The target is a DUF551 domain-containing protein from Coprococcus, and the sequence used here may be just one domain of it. The binding site spans helix, strand and loop, mixing aromatic and aliphatic side chains with polar and charged ones.

Target sequence: MKSSDTGNSAELIEMLRQDAVEKYKEEHGWIPTADRLPNQREFIESYVRSAYAAEFLATIEGADKATTLYYSQTGVWFDEQGEPYKVVAWMPLPERYKG

The starting design, a 94-residue helical minibinder: MSARERKEARRFRLLKKMKKNPEIREAYEAIMDRLEEKAAEEGDVAAFFALLSAVNEEIDDALEEAFAEDGDEITEEQRAKVIERFRRIAEKIQ

All structures and binding outcomes described here come from computation, not measurement. Each mutant is built on and compared with the template, the best design so far. Mutated residues always belong to the binder, and the partners they touch to the target.

## Mutant 1: Glu5 to Phe, Leu52 to Asn

Glu5 lies against target Val76 and Pro84, and Leu52 against Phe43 and Tyr47. Together the mutations are predicted to weaken binding. The mutant cannot be placed reliably on the target, so neither change can be singled out.

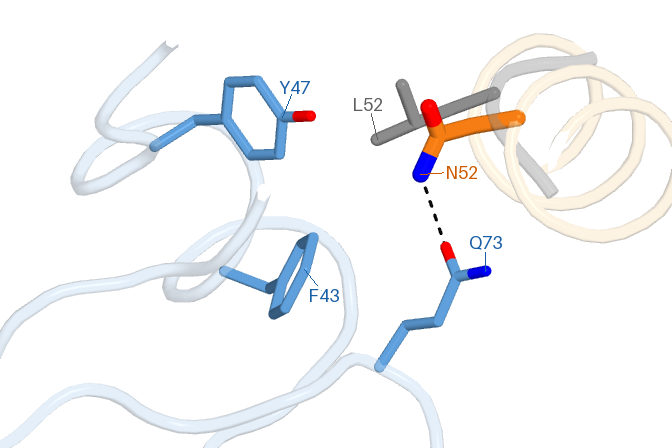
Leu52 to Asn near target Phe43, Tyr47 and Gln73, with the old side chain gray, the new one orange and target residues blue. Dashes in these pictures mark polar contacts in a single prediction; the text follows the consensus of the predictions, so the two can differ.

## Mutant 2: Ala9 to Leu, Leu52 to Ile

Ala9 only grazes target Gly82, while Leu52 rests on Phe43 and Tyr47. This mutant is expected to be a much stronger binder and becomes the template. Leu9 reaches Val76, Phe78 and Pro84, and binder Glu8 gains hydrogen bonds to Ser72 and the Thr74 backbone, though Arg4 loses its own to that backbone. Since Ile52 makes little contact, leucine covering a hydrophobic patch is the likelier explanation, but its effect is not isolated.

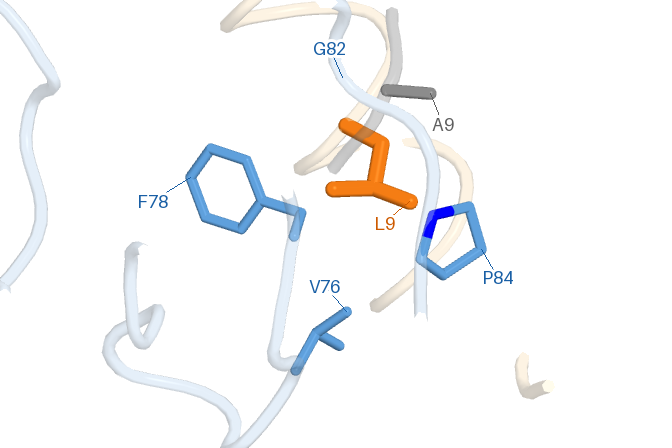
Ala9 to Leu, with target Val76, Phe78, Gly82 and Pro84.

## Mutant 3: Arg13 to Gln, Asp33 to Gln

Arg13 hydrogen-bonds to the backbone of target Gly82, and Asp33 forms a salt bridge with Arg49. The pair is predicted to impair binding severely, and no dependable complex emerges. Removing the charges may undermine either contact or both.

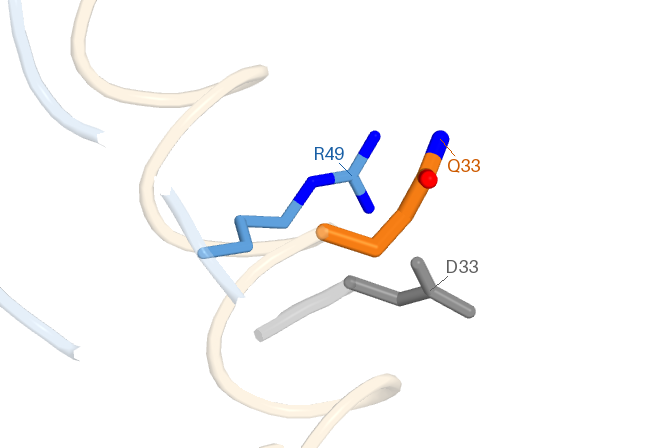
Asp33 to Gln beside target Arg49.

## Mutant 4: Arg4 to Met, Lys16 to Leu

Arg4 touches target Thr74, and Lys16 donates a hydrogen bond to the Glu80 backbone. A weaker binder is expected. Met4 finds no lasting partner and Leu16 only brushes Glu80, suggesting that these nonpolar side chains give up existing contacts and bury little in return.

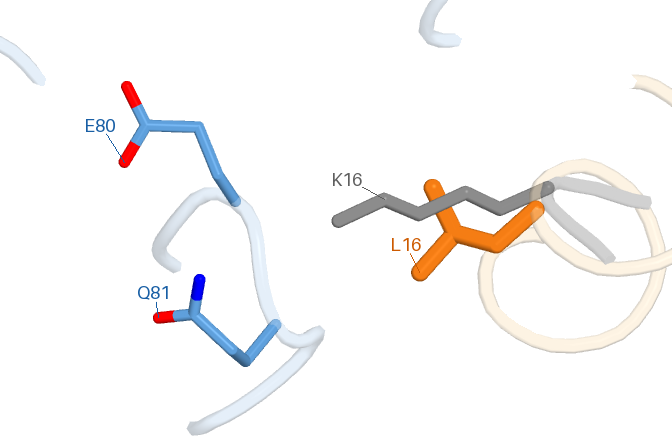
Lys16 to Leu, with target Glu80 and Gln81.

## Mutant 5: Leu9 to Tyr, Arg11 to Trp

Leu9 covers target Val76, Phe78 and Pro84, whereas Arg11 has no regular partner. Binding is predicted to weaken greatly. No trustworthy arrangement is found; tyrosine may be too bulky for the patch, although the tryptophan could also contribute.

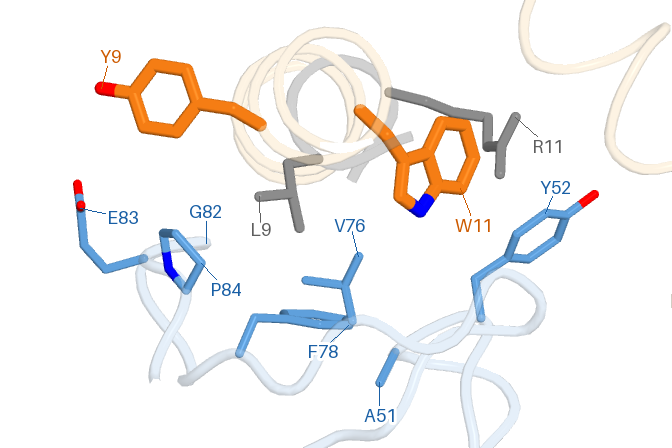
Leu9 to Tyr and Arg11 to Trp laid onto the template's pose, with target residues including Tyr52, Val76, Phe78 and Pro84.

## Mutant 6: Glu5 to Val, Arg13 to His

Glu5 leans on target Val76, and Arg13 bonds to the Gly82 backbone. These mutations are predicted to impair binding sharply, leaving the bound geometry uncertain. As in mutant 3, a large loss accompanies replacement of Arg13, which hints that its reach or charge matters.

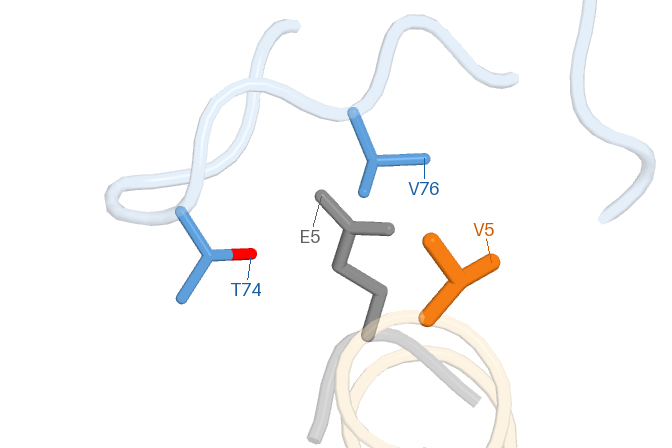
Glu5 to Val near target Thr74 and Val76.

## Mutant 7: Glu8 to Asp, Leu9 to Phe

Glu8 hydrogen-bonds with target Ser72, Thr74 and the Gln73 backbone, next to Leu9 on its hydrophobic patch. The result is expected to be a far weaker binder. Without a reliable structure the cause is conjecture: aspartate may fall short of these partners, or phenylalanine may fit the patch poorly.

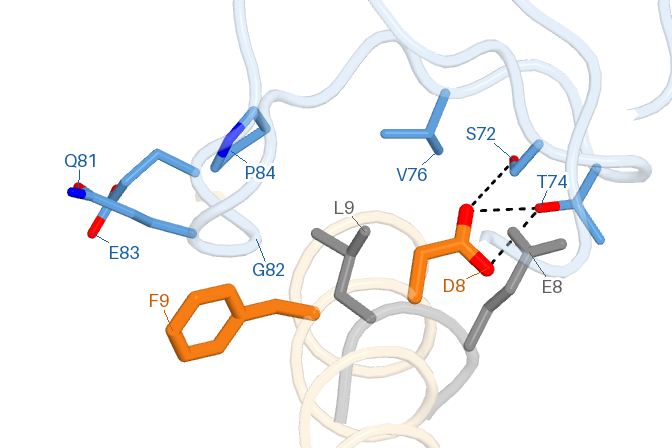
Glu8 to Asp and Leu9 to Phe, with target residues including Ser72, Thr74, Val76 and Pro84.

## Mutant 8: Tyr28 to Phe

Tyr28 hydrogen-bonds to the backbone of target Arg49 and contacts Tyr52. Removing its hydroxyl is predicted to strengthen binding, and the mutation is carried forward. Phe28 stays against Tyr52, while binder Glu29 gains a backbone hydrogen bond with Arg49. The hydroxyl's bond may not have repaid the cost of taking it out of water.

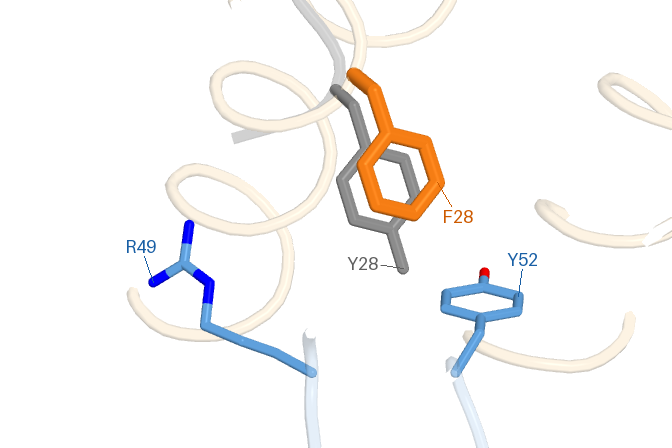
Tyr28 to Phe, with target Arg49 and Tyr52.

## Mutant 9: Leu9 to Gln, Ala46 to Phe

Leu9 sits on target Val76, Phe78 and Pro84; Ala46 just reaches Gln40. The combination is predicted to weaken binding greatly and yields no convincing complex. An amide probably suits the hydrophobic patch poorly, and the added ring may crowd Gln40.

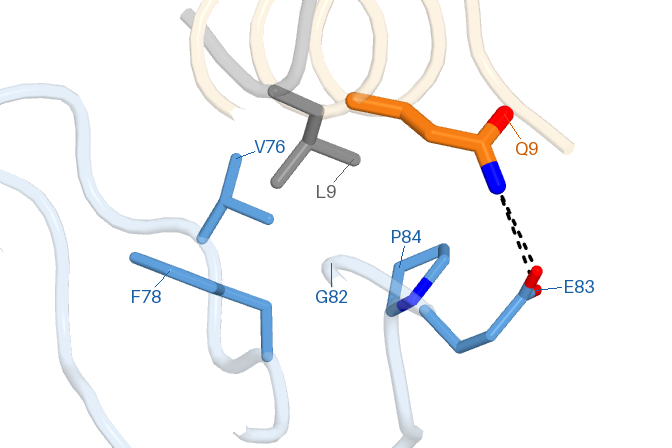
Leu9 to Gln near target Val76, Phe78, Gly82, Glu83 and Pro84.

## Mutant 10: Phe12 to Asn, Phe49 to Gln

Phe12 nestles among target Ala51, Tyr70, Phe78, Glu80 and Gly82. Phe49 meets Gln40, Phe43 and Gln73, with a backbone hydrogen bond to the last. A much weaker binder is expected. Its placement is unresolved, plausibly because small amides cannot replace the surface that these rings bury.

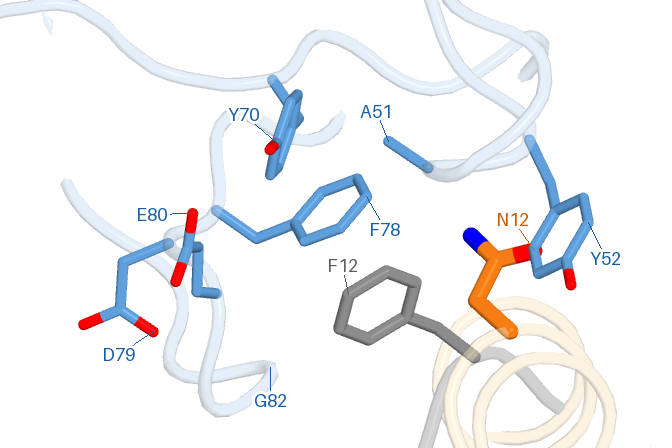
Phe12 to Asn, with target residues including Ala51, Tyr70, Phe78 and Glu80.

## Mutant 11: Phe49 to Asn, Ile52 to Ser

Phe49 contacts target Gln40, Phe43 and Gln73, and Ile52 also touches Gln73. Changing both is predicted to impair binding heavily. No bound position can be assigned with confidence, but lost nonpolar bulk on the binder's third helix is a likely cause.

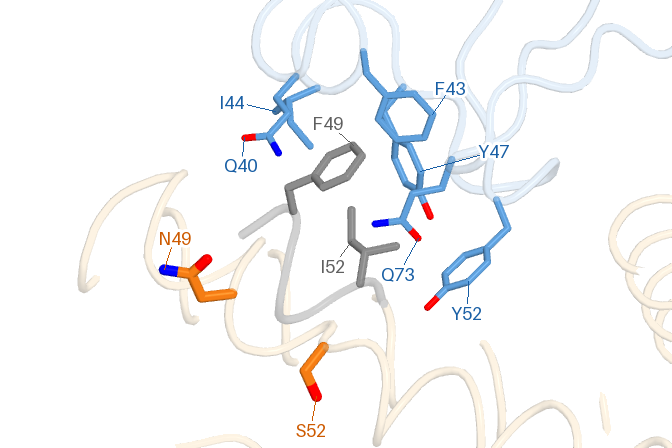
Phe49 to Asn and Ile52 to Ser laid onto the template's pose, with target residues including Gln40, Phe43, Tyr47 and Gln73.

## Mutant 12: Lys19 to Leu, Ile52 to Gln

Lys19 hydrogen-bonds to the backbone of target Ser50, and Ile52 adjoins Gln73. Predicted binding is essentially unchanged, so the template stays. Leu19 hardly reaches Ser50, but Gln52 lies along Phe43 and Tyr47, and binder Asn56 gains a hydrogen bond to Tyr47. Gains may offset losses, or both positions may simply be tolerant.

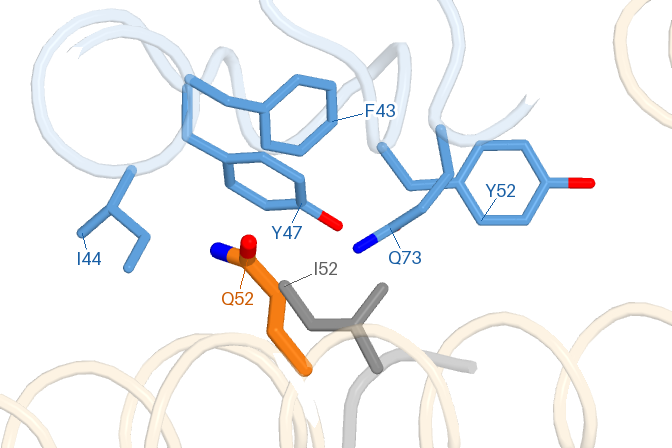
Ile52 to Gln, with target Phe43, Ile44, Tyr47, Tyr52 and Gln73.

## Mutant 13: Met1 to Gln, Leu9 to Phe

Met1 and Leu9 both touch target Val76 and Pro84, and Leu9 also meets Phe78. This mutant is expected to bind far more weakly. Gln1 makes no persistent contact, Phe9 shifts to Gly82 and Glu83, and binder Glu8 loses hydrogen bonds. The ring seems ill-fitted to leucine's place, consistent with mutant 7, though losing Met1 may matter too.

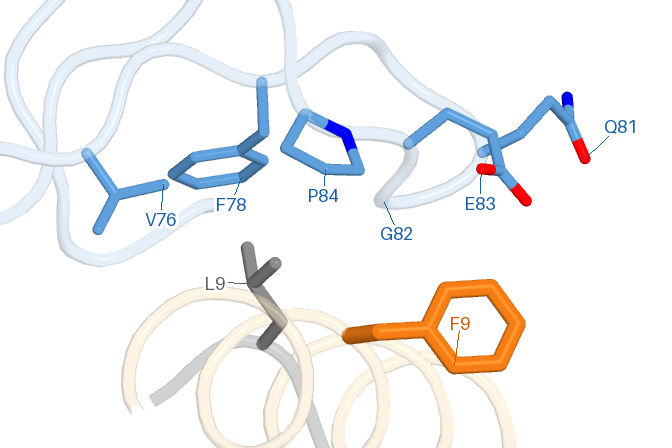
Leu9 to Phe, with target residues including Val76, Phe78, Gly82 and Glu83.

## Mutant 14: Asp33 to Trp, Phe49 to Ser

Asp33 pairs with target Arg49, while binder Phe49 rests against Gln40, Phe43 and Gln73. The mutations are predicted to weaken binding drastically. Trp33 lies against Arg49 without a salt bridge, and Ser49 offers only a hydrogen bond to Gln40. Lost charge pairing, lost aromatic packing or both could be responsible.

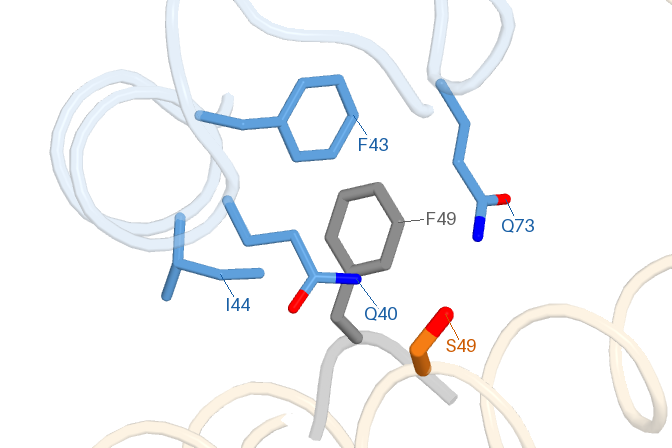
Phe49 to Ser near target Gln40, Phe43, Ile44 and Gln73.

## Mutant 15: Phe12 to Tyr

Phe12 is surrounded by target Ala51, Tyr70, Phe78, Glu80 and Gly82. Adding a hydroxyl is predicted to impair binding. Tyr12 keeps these neighbors and bonds to the Glu80 backbone, but hydrogen bonds from binder Glu8 to the Thr74 backbone and from Phe49 to Gln73 disappear. Accommodating the hydroxyl may nudge the rest of the interface out of register.

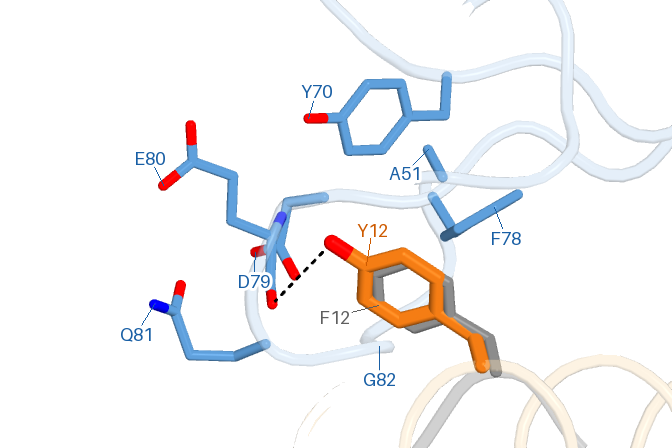
Phe12 to Tyr, with target residues including Ala51, Tyr70, Phe78 and Glu80.

## Mutant 16: Glu5 to Gln, Phe49 to Trp

Glu5 touches target Val76, and Phe49 meets Gln40, Phe43 and Gln73. The mutant is expected to be a stronger binder and takes over as the template. Gln5 adds a hydrogen bond to the Thr74 backbone, Trp49 retains phenylalanine's contacts, and binder Ile52 reaches Tyr47. The benefit could come from the neutral amide, the larger ring or both.

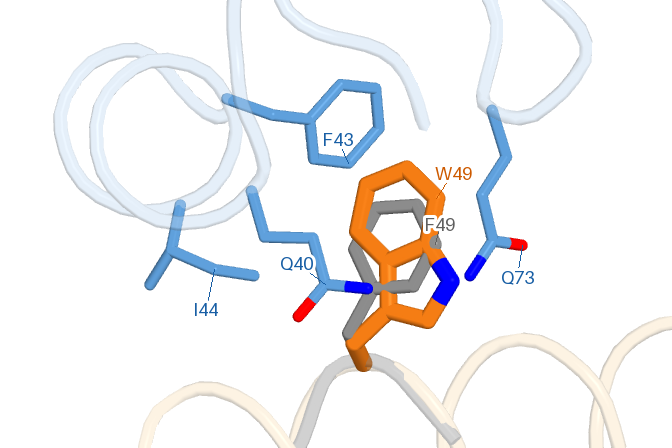
Phe49 to Trp, with target Gln40, Phe43, Ile44 and Gln73.

## Mutant 17: Leu15 to Phe, Val45 to Thr

Leu15 contacts target Tyr52, and Val45 lies against Gln40 and Arg41. Binding is predicted to weaken sharply. Phe15 scarcely meets Tyr52, Thr45 moves to Ile44, and binder Trp49 and Ser53 lose their hydrogen bonds to Gln73. Either mutation might disturb the seating of the third helix.

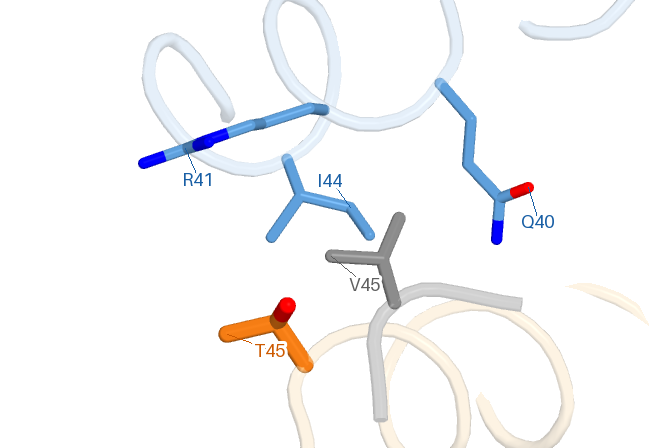
Val45 to Thr near target Gln40, Arg41 and Ile44.

## The final design and what the target favors

The best design is mutant 16, which is predicted to bind far more strongly than the starting design. It carries Glu5 to Gln, Ala9 to Leu, Tyr28 to Phe, Phe49 to Trp and Leu52 to Ile.

Final sequence: MSARQRKELRRFRLLKKMKKNPEIREAFEAIMDRLEEKAAEEGDVAAFWALISAVNEEIDDALEEAFAEDGDEITEEQRAKVIERFRRIAEKIQ

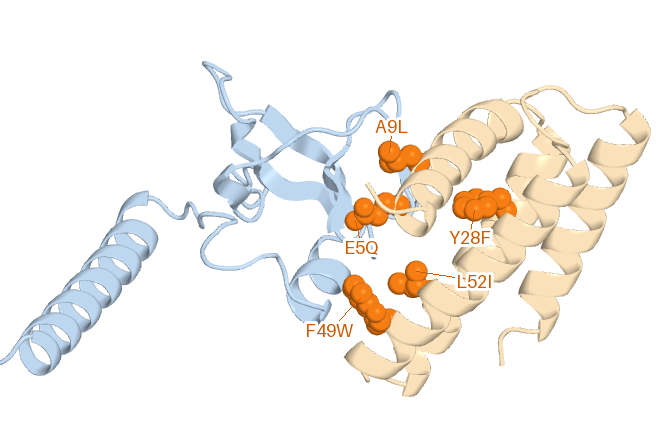
The final complex, with the target pale blue, the binder pale orange and side chains that differ from the start as orange spheres.

On the binder's first helix, the predictions favor closely fitted hydrophobic side chains: leucine at position 9, against target Val76, Phe78 and Pro84, and phenylalanine at 12, beside Tyr70 and Phe78. Long polar side chains flank them, with binder Gln5, Glu8, Arg13 and Lys16 hydrogen-bonding to the target backbone.

On the second helix, phenylalanine is favored over tyrosine at 28, against target Tyr52, while binder Glu29, Asp33 and Glu36 supply negative charge around target Arg49. The third helix does best with a large aromatic at 49, against target Gln40, Phe43 and Gln73. Position 52 appears more permissive, accepting isoleucine or glutamine in the combinations tried.

The predictions argue against aromatic or polar residues at binder position 9, tyrosine or asparagine at 12, and small polar residues at 49. They also counsel against shortening Glu8, replacing Arg13 or Asp33, or altering Leu15 and Val45 together. Most of these lessons rest on paired mutations, and only the preference for phenylalanine over tyrosine at 12 and 28 is tested alone. At both positions, the plain ring is predicted to serve better than one offering an extra hydrogen bond.